# Mutations in a nanobody against an SRPBCC domain-containing protein

Target, an SRPBCC domain-containing protein from Streptomycetaceae: MTDIALQIRIDSDADSVYRAISTADGVAGWFTTGAEIGAGVGALHRLSFPGAPMTWDFRIETAEPGKHLAQSVVAGPPQWIGTEIAYALEAHPEGGTVVRFDHTGFAVVDDMFREVSMGWAGMFLRLKEYVETGSPVPYFTN

Starting nanobody, numbered sequentially along its chain: QVQLVESGGGLVQPGRSLRLSCAASGYDIIKSLSAWYRQAPGKQRELVASIMPFGVTDYADSVKGRFTISRDNGKNTVYLQMNSLKPEDTAVYYCNVNDKEYWGQGTQVTVSS

Co-folded model of the target and the binder:
């Protein structure tokens, strides 16, 4: 198995970061405008991307506002199904929030894995911009 | 203004290779699905290969293992590497961006002795 592990500091409070990753309007601010987000453990984060014939469905496994969001991928491309995503949020002693992100359980390091790794890094730069400025900067628009 | 410029087609013998290119301007191809379609005389246009966000690829059964779709995000260009070409691969190949929204004019690939 191979895993993607990333970290970014966002100059905002953990609750604002959590809203950005856990609500449809939040996700549409940095990632995709095609988000349908259910609330609570067992609900789905259902994401659409331009031109893709399927949705990526992420089942919420853990939801601790301002602290932790964990998901399992239950629908999408075969390479993603069964992988897990975790966001851990921690207040930085000098202000802002550190986001530790893990996307775990990929079978191999291939070209898709490498592109996903860069893709996540680019998305988190947009998350930072969105949360810090309040201005939506979605990478994918439907 | 979105423009797609295809190149790389031609006449080749069976078993040889060609690489098609589709250079895009006016649209950032990483943000959507890109695809290659082909249309042989008297047949419907068919999907050959696609590349989706996050680098996810899909292929028609008839080309799996022989063709590879890829992209170069720095050049905003989609490629189709076609190996082990067969006469059945003869067609006009079309570049498509954003799920059938933008099309190139097509490039002819002919595989014959």
């Amino acid at each position: 198995m191979t895993d993607i592990a990333l970290q970014i500091r966002i100059d905002s409070d953990a609750d604002s970061v959590y809203r950005a990753i856990s609500t449809a309007d939040g996700v549409a601010g940095w990632f995709t405008t095609g988000a349908e987000i259910g609330a609570g453990v067992g609900a789905l984060h259902r994401l659409s991307f331009p031109g893709a014939p399927m949705t990526w469905d992420f089942r919420i496994e853990t939801a601790e506002p301002g602290k932790h969001l964990a998901q399992s991928v239950v629908a999408g491309p075969p390479q993603w199904i069964g992988t897990e995503i975790a966001y851990a949020l921690e207040a930085h002693p000098e202000g802002g929030t550190v986001v530790r992100f893990d996307h775990t359980g990929f079978a191999v390091v291939d070209d898709m894995f490498r592109e996903v790794s860069m893709g996540w890094a680019g998305m988190f730069l947009r998350l930072k911009e969105y949360v810090e400025t309040g201005s939506p900067v979605p990478y994918f628009t439907n | 203004q979105v423009q797609l410029v295809e190149s790389g087609g031609g006449l080749v013998q069976p078993g040889r290779s060609l690489r098609l290119s589709c250079a895009a301007s006016g649209y950032d191809i990483i943000k959507s699905l890109s695809a290659w379609y082909r249309q042989a005389p008297g047949k419907q246009r068919e999907l050959v290969a696609s590349i989706m966000p996050f680098g996810v690829t899909d292929y028609a059964d008839s080309v799996k293992g022989r063709f590879t779709i890829s992209r170069d995000n720095g050049k905003n260009t989609v490629y189709l590497q076609m190996n082990s070409l067969k006469p059945e691969d003869t067609a006009v190949y079309y570049c498509n961006v954003n799920d059938k929204e933008y099309w190139g004019q097509g490039t002819q690939v002919t595989v014959s002795s």

Every structure and binding outcome described here was computed, and none was measured by experiment.

## L33Y and F54S

With L33Y in CDR1 and F54S in CDR2, predicted binding worsened. Binder Leu33 had formed a backbone hydrogen bond with target Pro50 and rested against Gly51. Binder Phe54 had filled a hydrophobic pocket lined by target Phe31, Phe49, Trp80, Val116, Gly119 and Phe140. The variant could not be placed reliably. Serine probably left the pocket underfilled, although the tyrosine may also have contributed, and the starting design remained the running best.

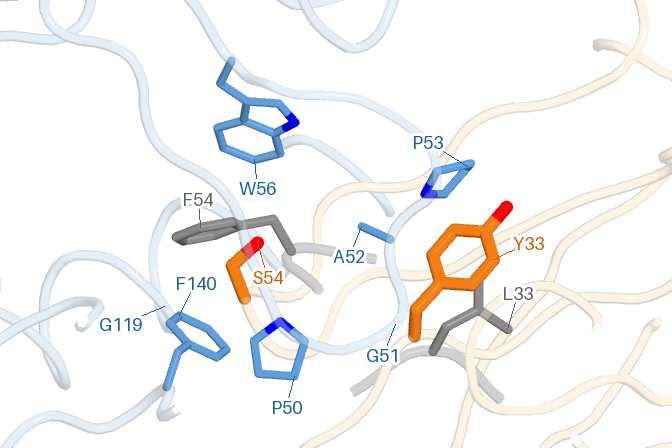
L33Y and F54S near target Pro50, Gly51, Trp56 and Phe140, with old side chains gray, new ones orange and target residues blue. Dashes in these pictures mark polar contacts in a single prediction; the text counts only contacts that most of the models share.

## V56W

The binder with V56W was predicted to be weaker than the running best. Its CDR2 Val56 had lain against target Pro77, and tryptophan left the docking uncertain. The large, rigid indole may have been hard to accommodate there. Valine stayed.

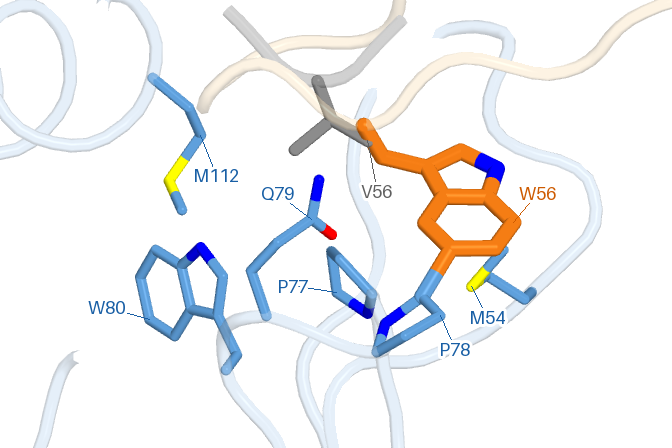
V56W beside target Met54, Pro77 and Trp80.

## I30T and D99E

Under I30T and D99E, the modelled interaction was essentially unaffected. In CDR1, Ile30 had only grazed target Glu115, Tyr139 and Phe140, whereas threonine hydrogen-bonded to Tyr139. In CDR3, Glu99 met target Gly51 as aspartate had. The new bond brought no evident net benefit, and neither mutation was kept.

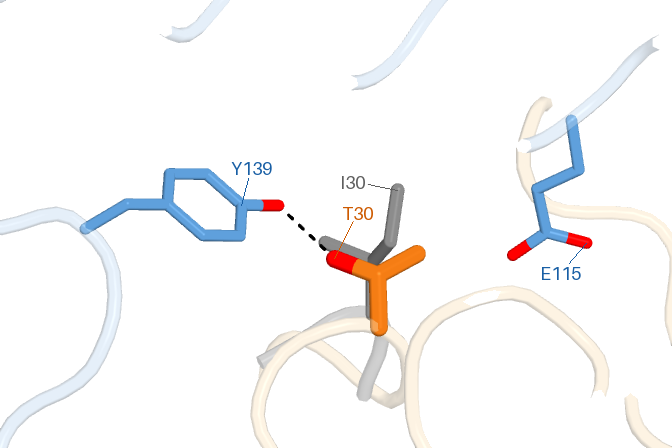
I30T with target Glu115 and Tyr139.

## M52I and P53I

Predicted affinity with the CDR2 mutations M52I and P53I stayed about the same. Binder residue 52 exchanged target Ala52 for Trp56 while still touching Met54. Binder residue 53 added target Phe49 and Trp56 to its contact with Phe140. However, binder Phe54 lost target Gly119 and Phe140, so gains at the pocket's rim may have been offset within it. The pair was set aside.

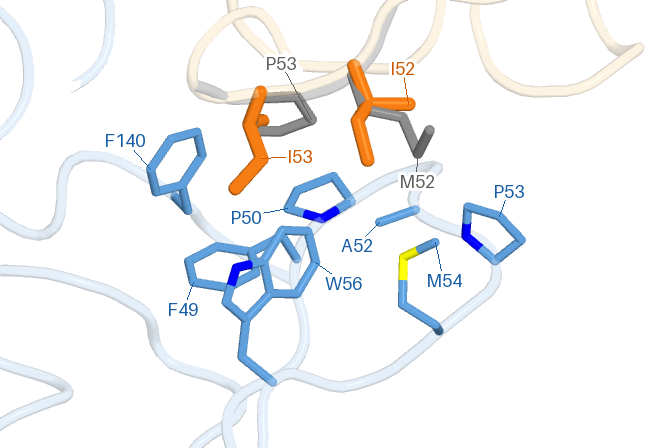
M52I and P53I among target Phe49, Met54, Trp56 and Phe140.

## G55R and V56L

Computed binding for G55R and V56L was largely unaltered. Binder Gly55 had scarcely reached target Met112 and Glu115; arginine lay along both, touched Asp111 and formed a salt bridge with Glu115. Binder Leu56 extended beyond target Pro77 to Trp56, Trp80 and Met112. Meanwhile, binder Phe54 shifted toward target Glu115 and away from Phe31, Phe49 and Trp80, which perhaps cancelled the gains. The running best was unchanged.

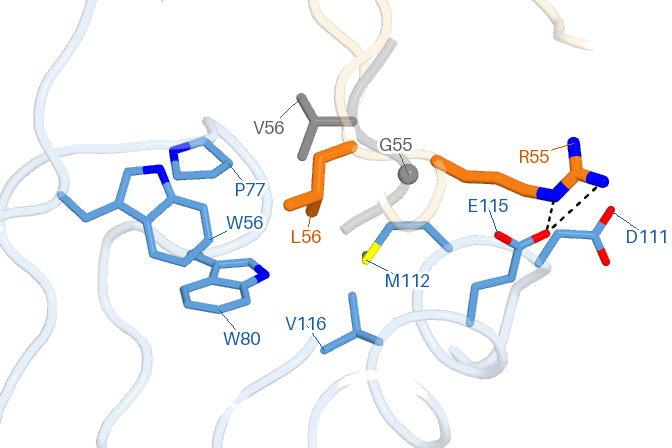
G55R and V56L with target Trp56, Pro77, Asp111, Met112 and Glu115.

## F54Y and V56P

F54Y with V56P brought a loss in predicted complex formation, and no dependable binding geometry emerged. Tyrosine added a hydroxyl to the ring that had occupied the hydrophobic pocket, while proline constrained the CDR2 backbone beside target Pro77. Either could have been responsible, and both were dropped.

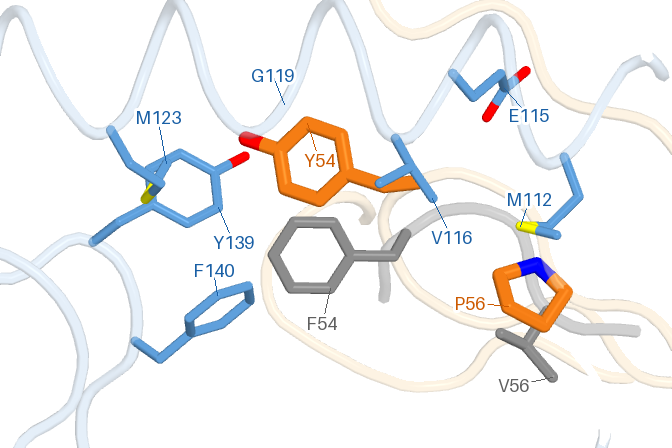
F54Y and V56P near target Met112, Val116, Gly119 and Phe140.

## M52I and G55A

With M52I and G55A, modelled binding worsened. Binder Met52 had contacted target Ala52 and Met54, and binder Gly55 had sat at the fringe of target Met112 and Glu115. The variant's position was too uncertain for contacts to explain the result. Since isoleucine had been tolerated alongside P53I, its effect may have depended on its neighbours. Neither mutation was retained.

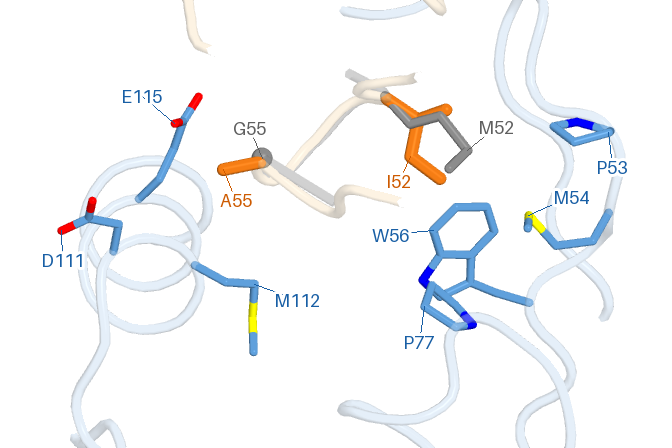
M52I and G55A near target Met54, Trp56, Met112 and Glu115.

## I30F

The binder with I30F was predicted to be stronger than the running best. Where isoleucine had made only glancing contacts, the phenyl ring settled against target Glu115, plausibly covering the nonpolar part of its side chain. Binder Phe54 also gained target Trp56 and lost Gly119, so some benefit may have been indirect. This variant became the running best.

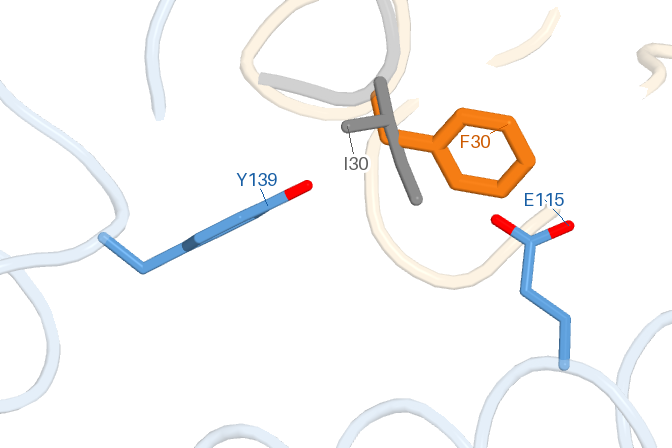
I30F with target Glu115 and Tyr139.

## P53V

Under P53V, the computed interaction was about as favourable as before. Binder Pro53 by then touched target Phe49 and Phe140. Valine kept both and added Trp56, but the backbone hydrogen bond between binder Leu33 and target Pro50 disappeared. The changes may have balanced, and proline stayed.

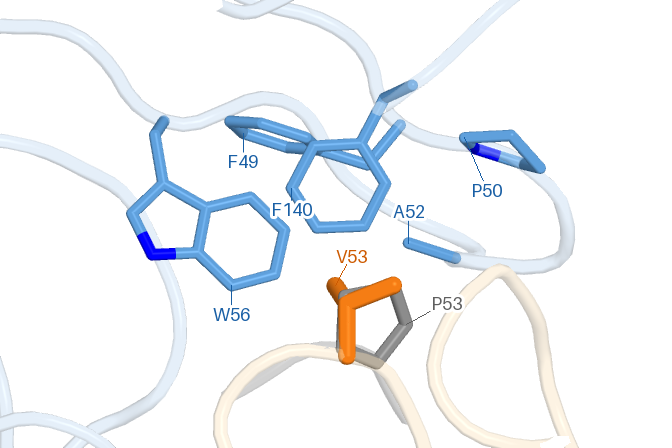
P53V among target Phe49, Pro50, Trp56 and Phe140.

## F54M and D99Y

Predicted affinity with F54M and D99Y went down, and the model found no convincing placement. Methionine, though hydrophobic, lacked the flat face that binder Phe54 had offered to the target's aromatic pocket. Tyrosine added bulk where binder Asp99 had met target Gly51. Their effects could not be separated, and both were discarded.

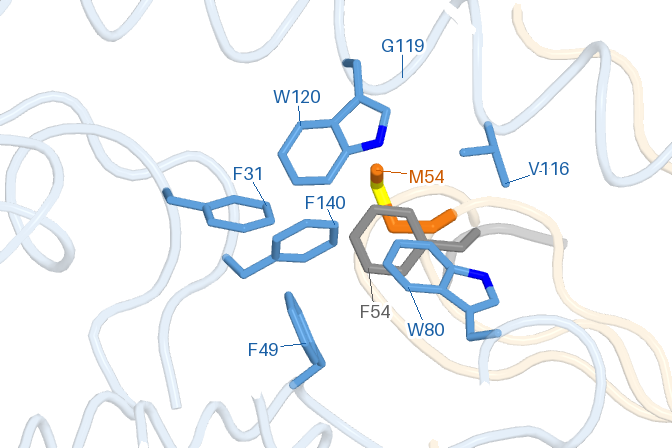
F54M among target Phe31, Phe49, Trp80, Val116 and Phe140.

## M52F and F54I

Computed binding for M52F and F54I was far weaker, with no trustworthy docked structure. A rigid ring replaced the flexible binder Met52, which had lain against target Pro53 and Met54, and a shorter, branched side chain replaced the ring in the pocket. Poor shape matching at either site was plausible. The running best stood.

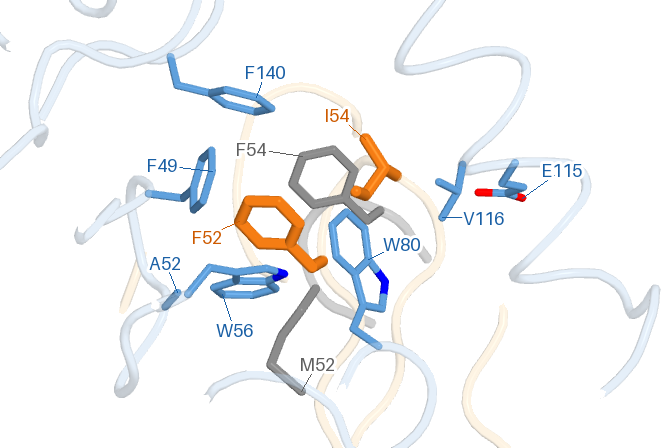
M52F and F54I near target Phe49, Ala52, Trp56 and Trp80.

## D28P and M52L

D28P with M52L caused a large loss in predicted complex formation. In CDR1, Asp28 had only brushed target Tyr139, and proline removed its charge and restricted the backbone. Leucine introduced branching where binder Met52 had met target Pro53 and Met54. The complex was too poorly defined to reveal the cause, and the pair was rejected.

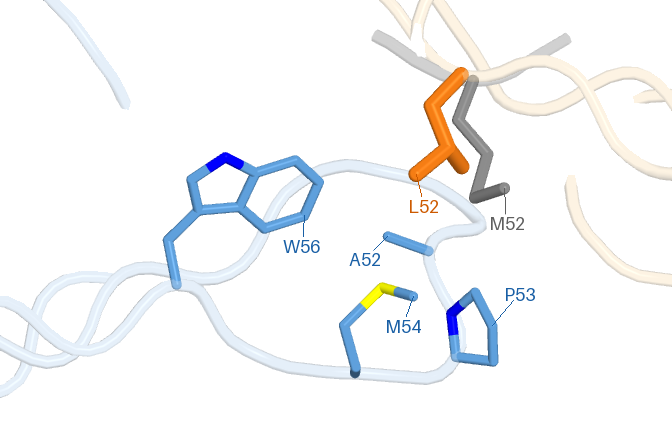
M52L beside target Ala52, Pro53, Met54 and Trp56.

## K31R and F54W

With K31R and F54W, predicted binding improved. In CDR1, Arg31 lay against target Tyr139 as lysine had, still near the like charge of target Arg126. Binder Trp54 preserved the phenylalanine's pocket contacts and also reached target Gly119 and Trp120, while binder Met52 regained target Ala52. Fuller occupation of the pocket was a reasonable explanation, though neither mutation was tested alone. Both entered the running best.

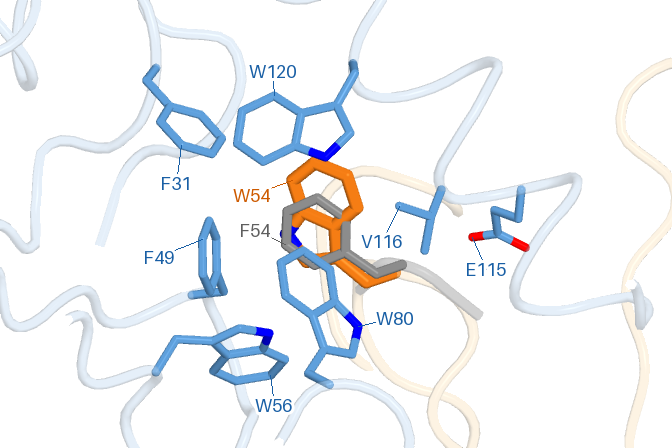
F54W among target Phe31, Phe49, Trp56, Trp80, Val116 and Trp120.

## G55K

The binder with G55K was predicted to be far weaker than the running best. Its Gly55 had by then formed a backbone hydrogen bond to target Glu115. Despite that nearby acid, lysine yielded no reliable complex. Arginine had been tolerated earlier, with V56L and Phe54, so length or charge alone was no explanation; the loop around Trp54 may have been less accommodating. Lysine was not kept.

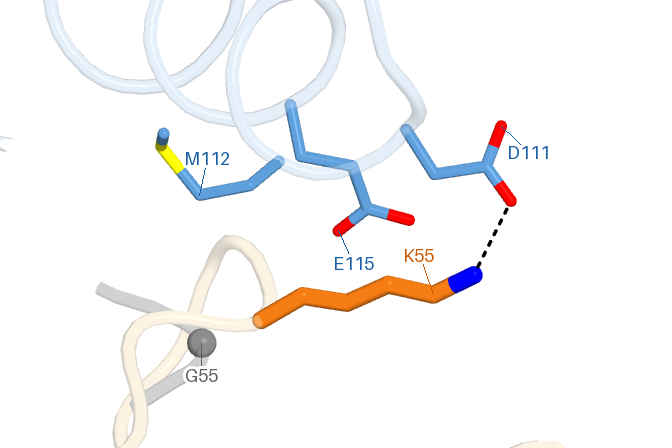
G55K near target Asp111, Met112 and Glu115.

## L33K and G55A

Under L33K and G55A, the modelled interaction was more favourable. Binder Lys33 still touched target Gly51 but lacked leucine's backbone bond to Pro50. Binder Ala55 preserved the backbone bond to target Glu115 and added contact with that residue and Met112. Elsewhere, binder Pro53 gained target Pro50, while binder Met52 and Asp99 lost target Pro53 and Gly51, respectively.

The methyl group may have filled a small gap, but G55A had fared worse with M52I in an earlier background, and Lys33 could have shared the credit. The pair was carried forward as the running best.

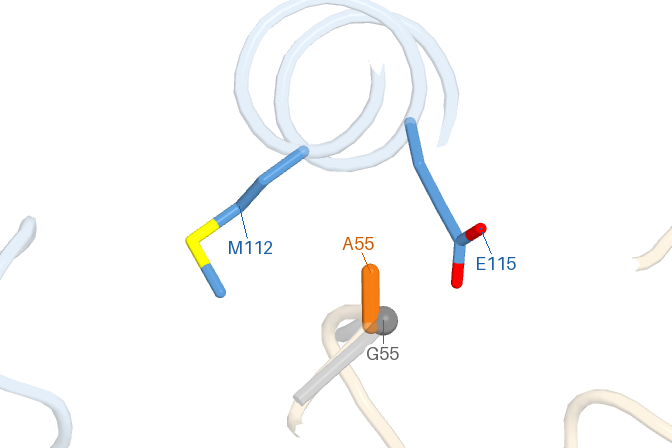
G55A with target Met112 and Glu115.

## D28E

Predicted affinity with D28E fell sharply. In the running best, binder Asp28 both hydrogen-bonded to target Tyr139 and rested against it. Glutamate did neither and only skimmed target Arg126. Binder Phe30 picked up target Tyr139, and binder Trp54 traded target Gly119 for Met123. With the charge unchanged, the extra methylene probably put the carboxylate out of register. Aspartate was retained.

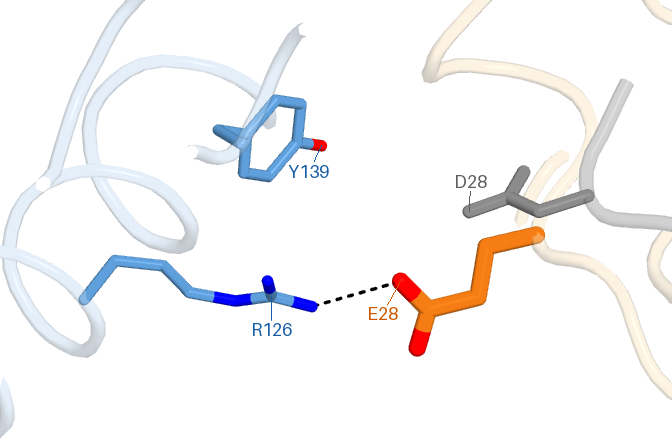
D28E with target Arg126 and Tyr139.

## F30L and P53L

Computed binding for F30L and P53L was far weaker. Binder Leu30 lost the ring's contact with target Glu115 and merely grazed Tyr139 and Phe140. Binder Leu53 kept target Phe49 and Phe140 but exchanged Pro50 for Trp56. Binder Trp54 moved off target Phe49 and Trp56 toward Glu115, and binder Asp28 no longer rested against target Tyr139. Either mutation may have unseated the tryptophan, and neither was kept.

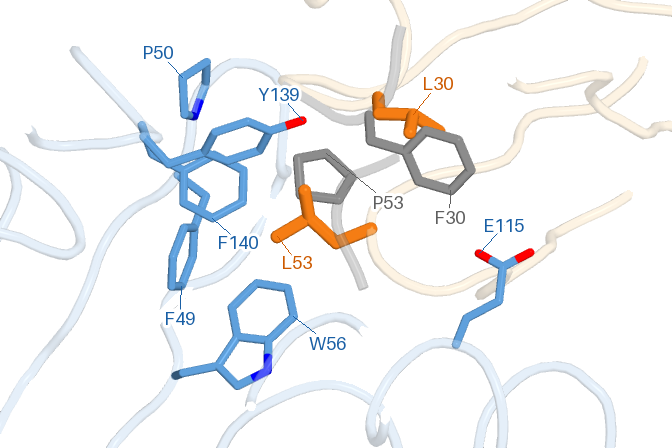
F30L and P53L near target Phe49, Trp56, Glu115, Tyr139 and Phe140.

## The final design and the target's preferences

The best design overall carried I30F, K31R, L33K, F54W and G55A. It was predicted to bind far better than the starting nanobody, with moderate confidence in the modelled interface.

Final sequence: QVQLVESGGGLVQPGRSLRLSCAASGYDIFRSKSAWYRQAPGKQRELVASIMPWAVTDYADSVKGRFTISRDNGKNTVYLQMNSLKPEDTAVYYCNVNDKEYWGQGTQVTVSS

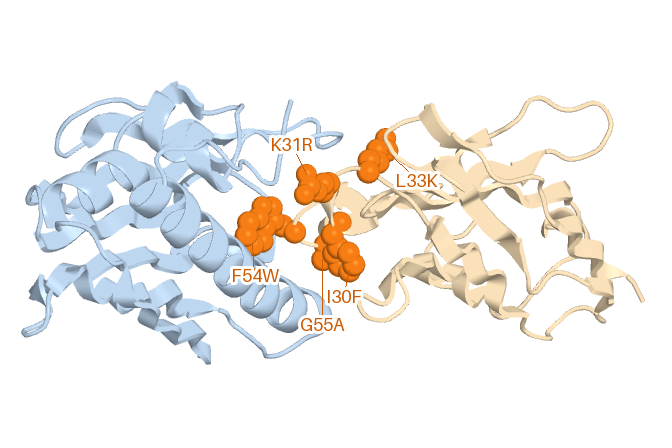
The final complex, with the target pale blue, the binder pale orange and side chains that differ from the start as orange spheres.

The predictions favoured a large, hydrophobic aromatic at binder position 54, with tryptophan filling the pocket formed by target Phe31, Phe49, Trp56, Trp80, Val116, Gly119, Trp120 and Phe140. Serine, tyrosine, methionine and isoleucine appeared there only in poorer variants, always with a second mutation. Around the pocket, the best model retained flexible Met52, compact Pro53 and modestly sized Val56.

Target Glu115 was a second focus, engaged by the ring of binder Phe30, the small Ala55 and a salt bridge from framework Arg71. At target Tyr139, the predictions favoured the short acid of binder Asp28. Binder Arg31 also lay against that tyrosine and hydrogen-bonded to its backbone, while binder Lys33 met target Gly51.

The clearest changes to avoid, in these predictions, were glutamate at binder position 28, lysine at 55 and tryptophan at 56. Added peripheral contacts brought no predicted gain when the aromatic at position 54 lost part of its hold on the pocket.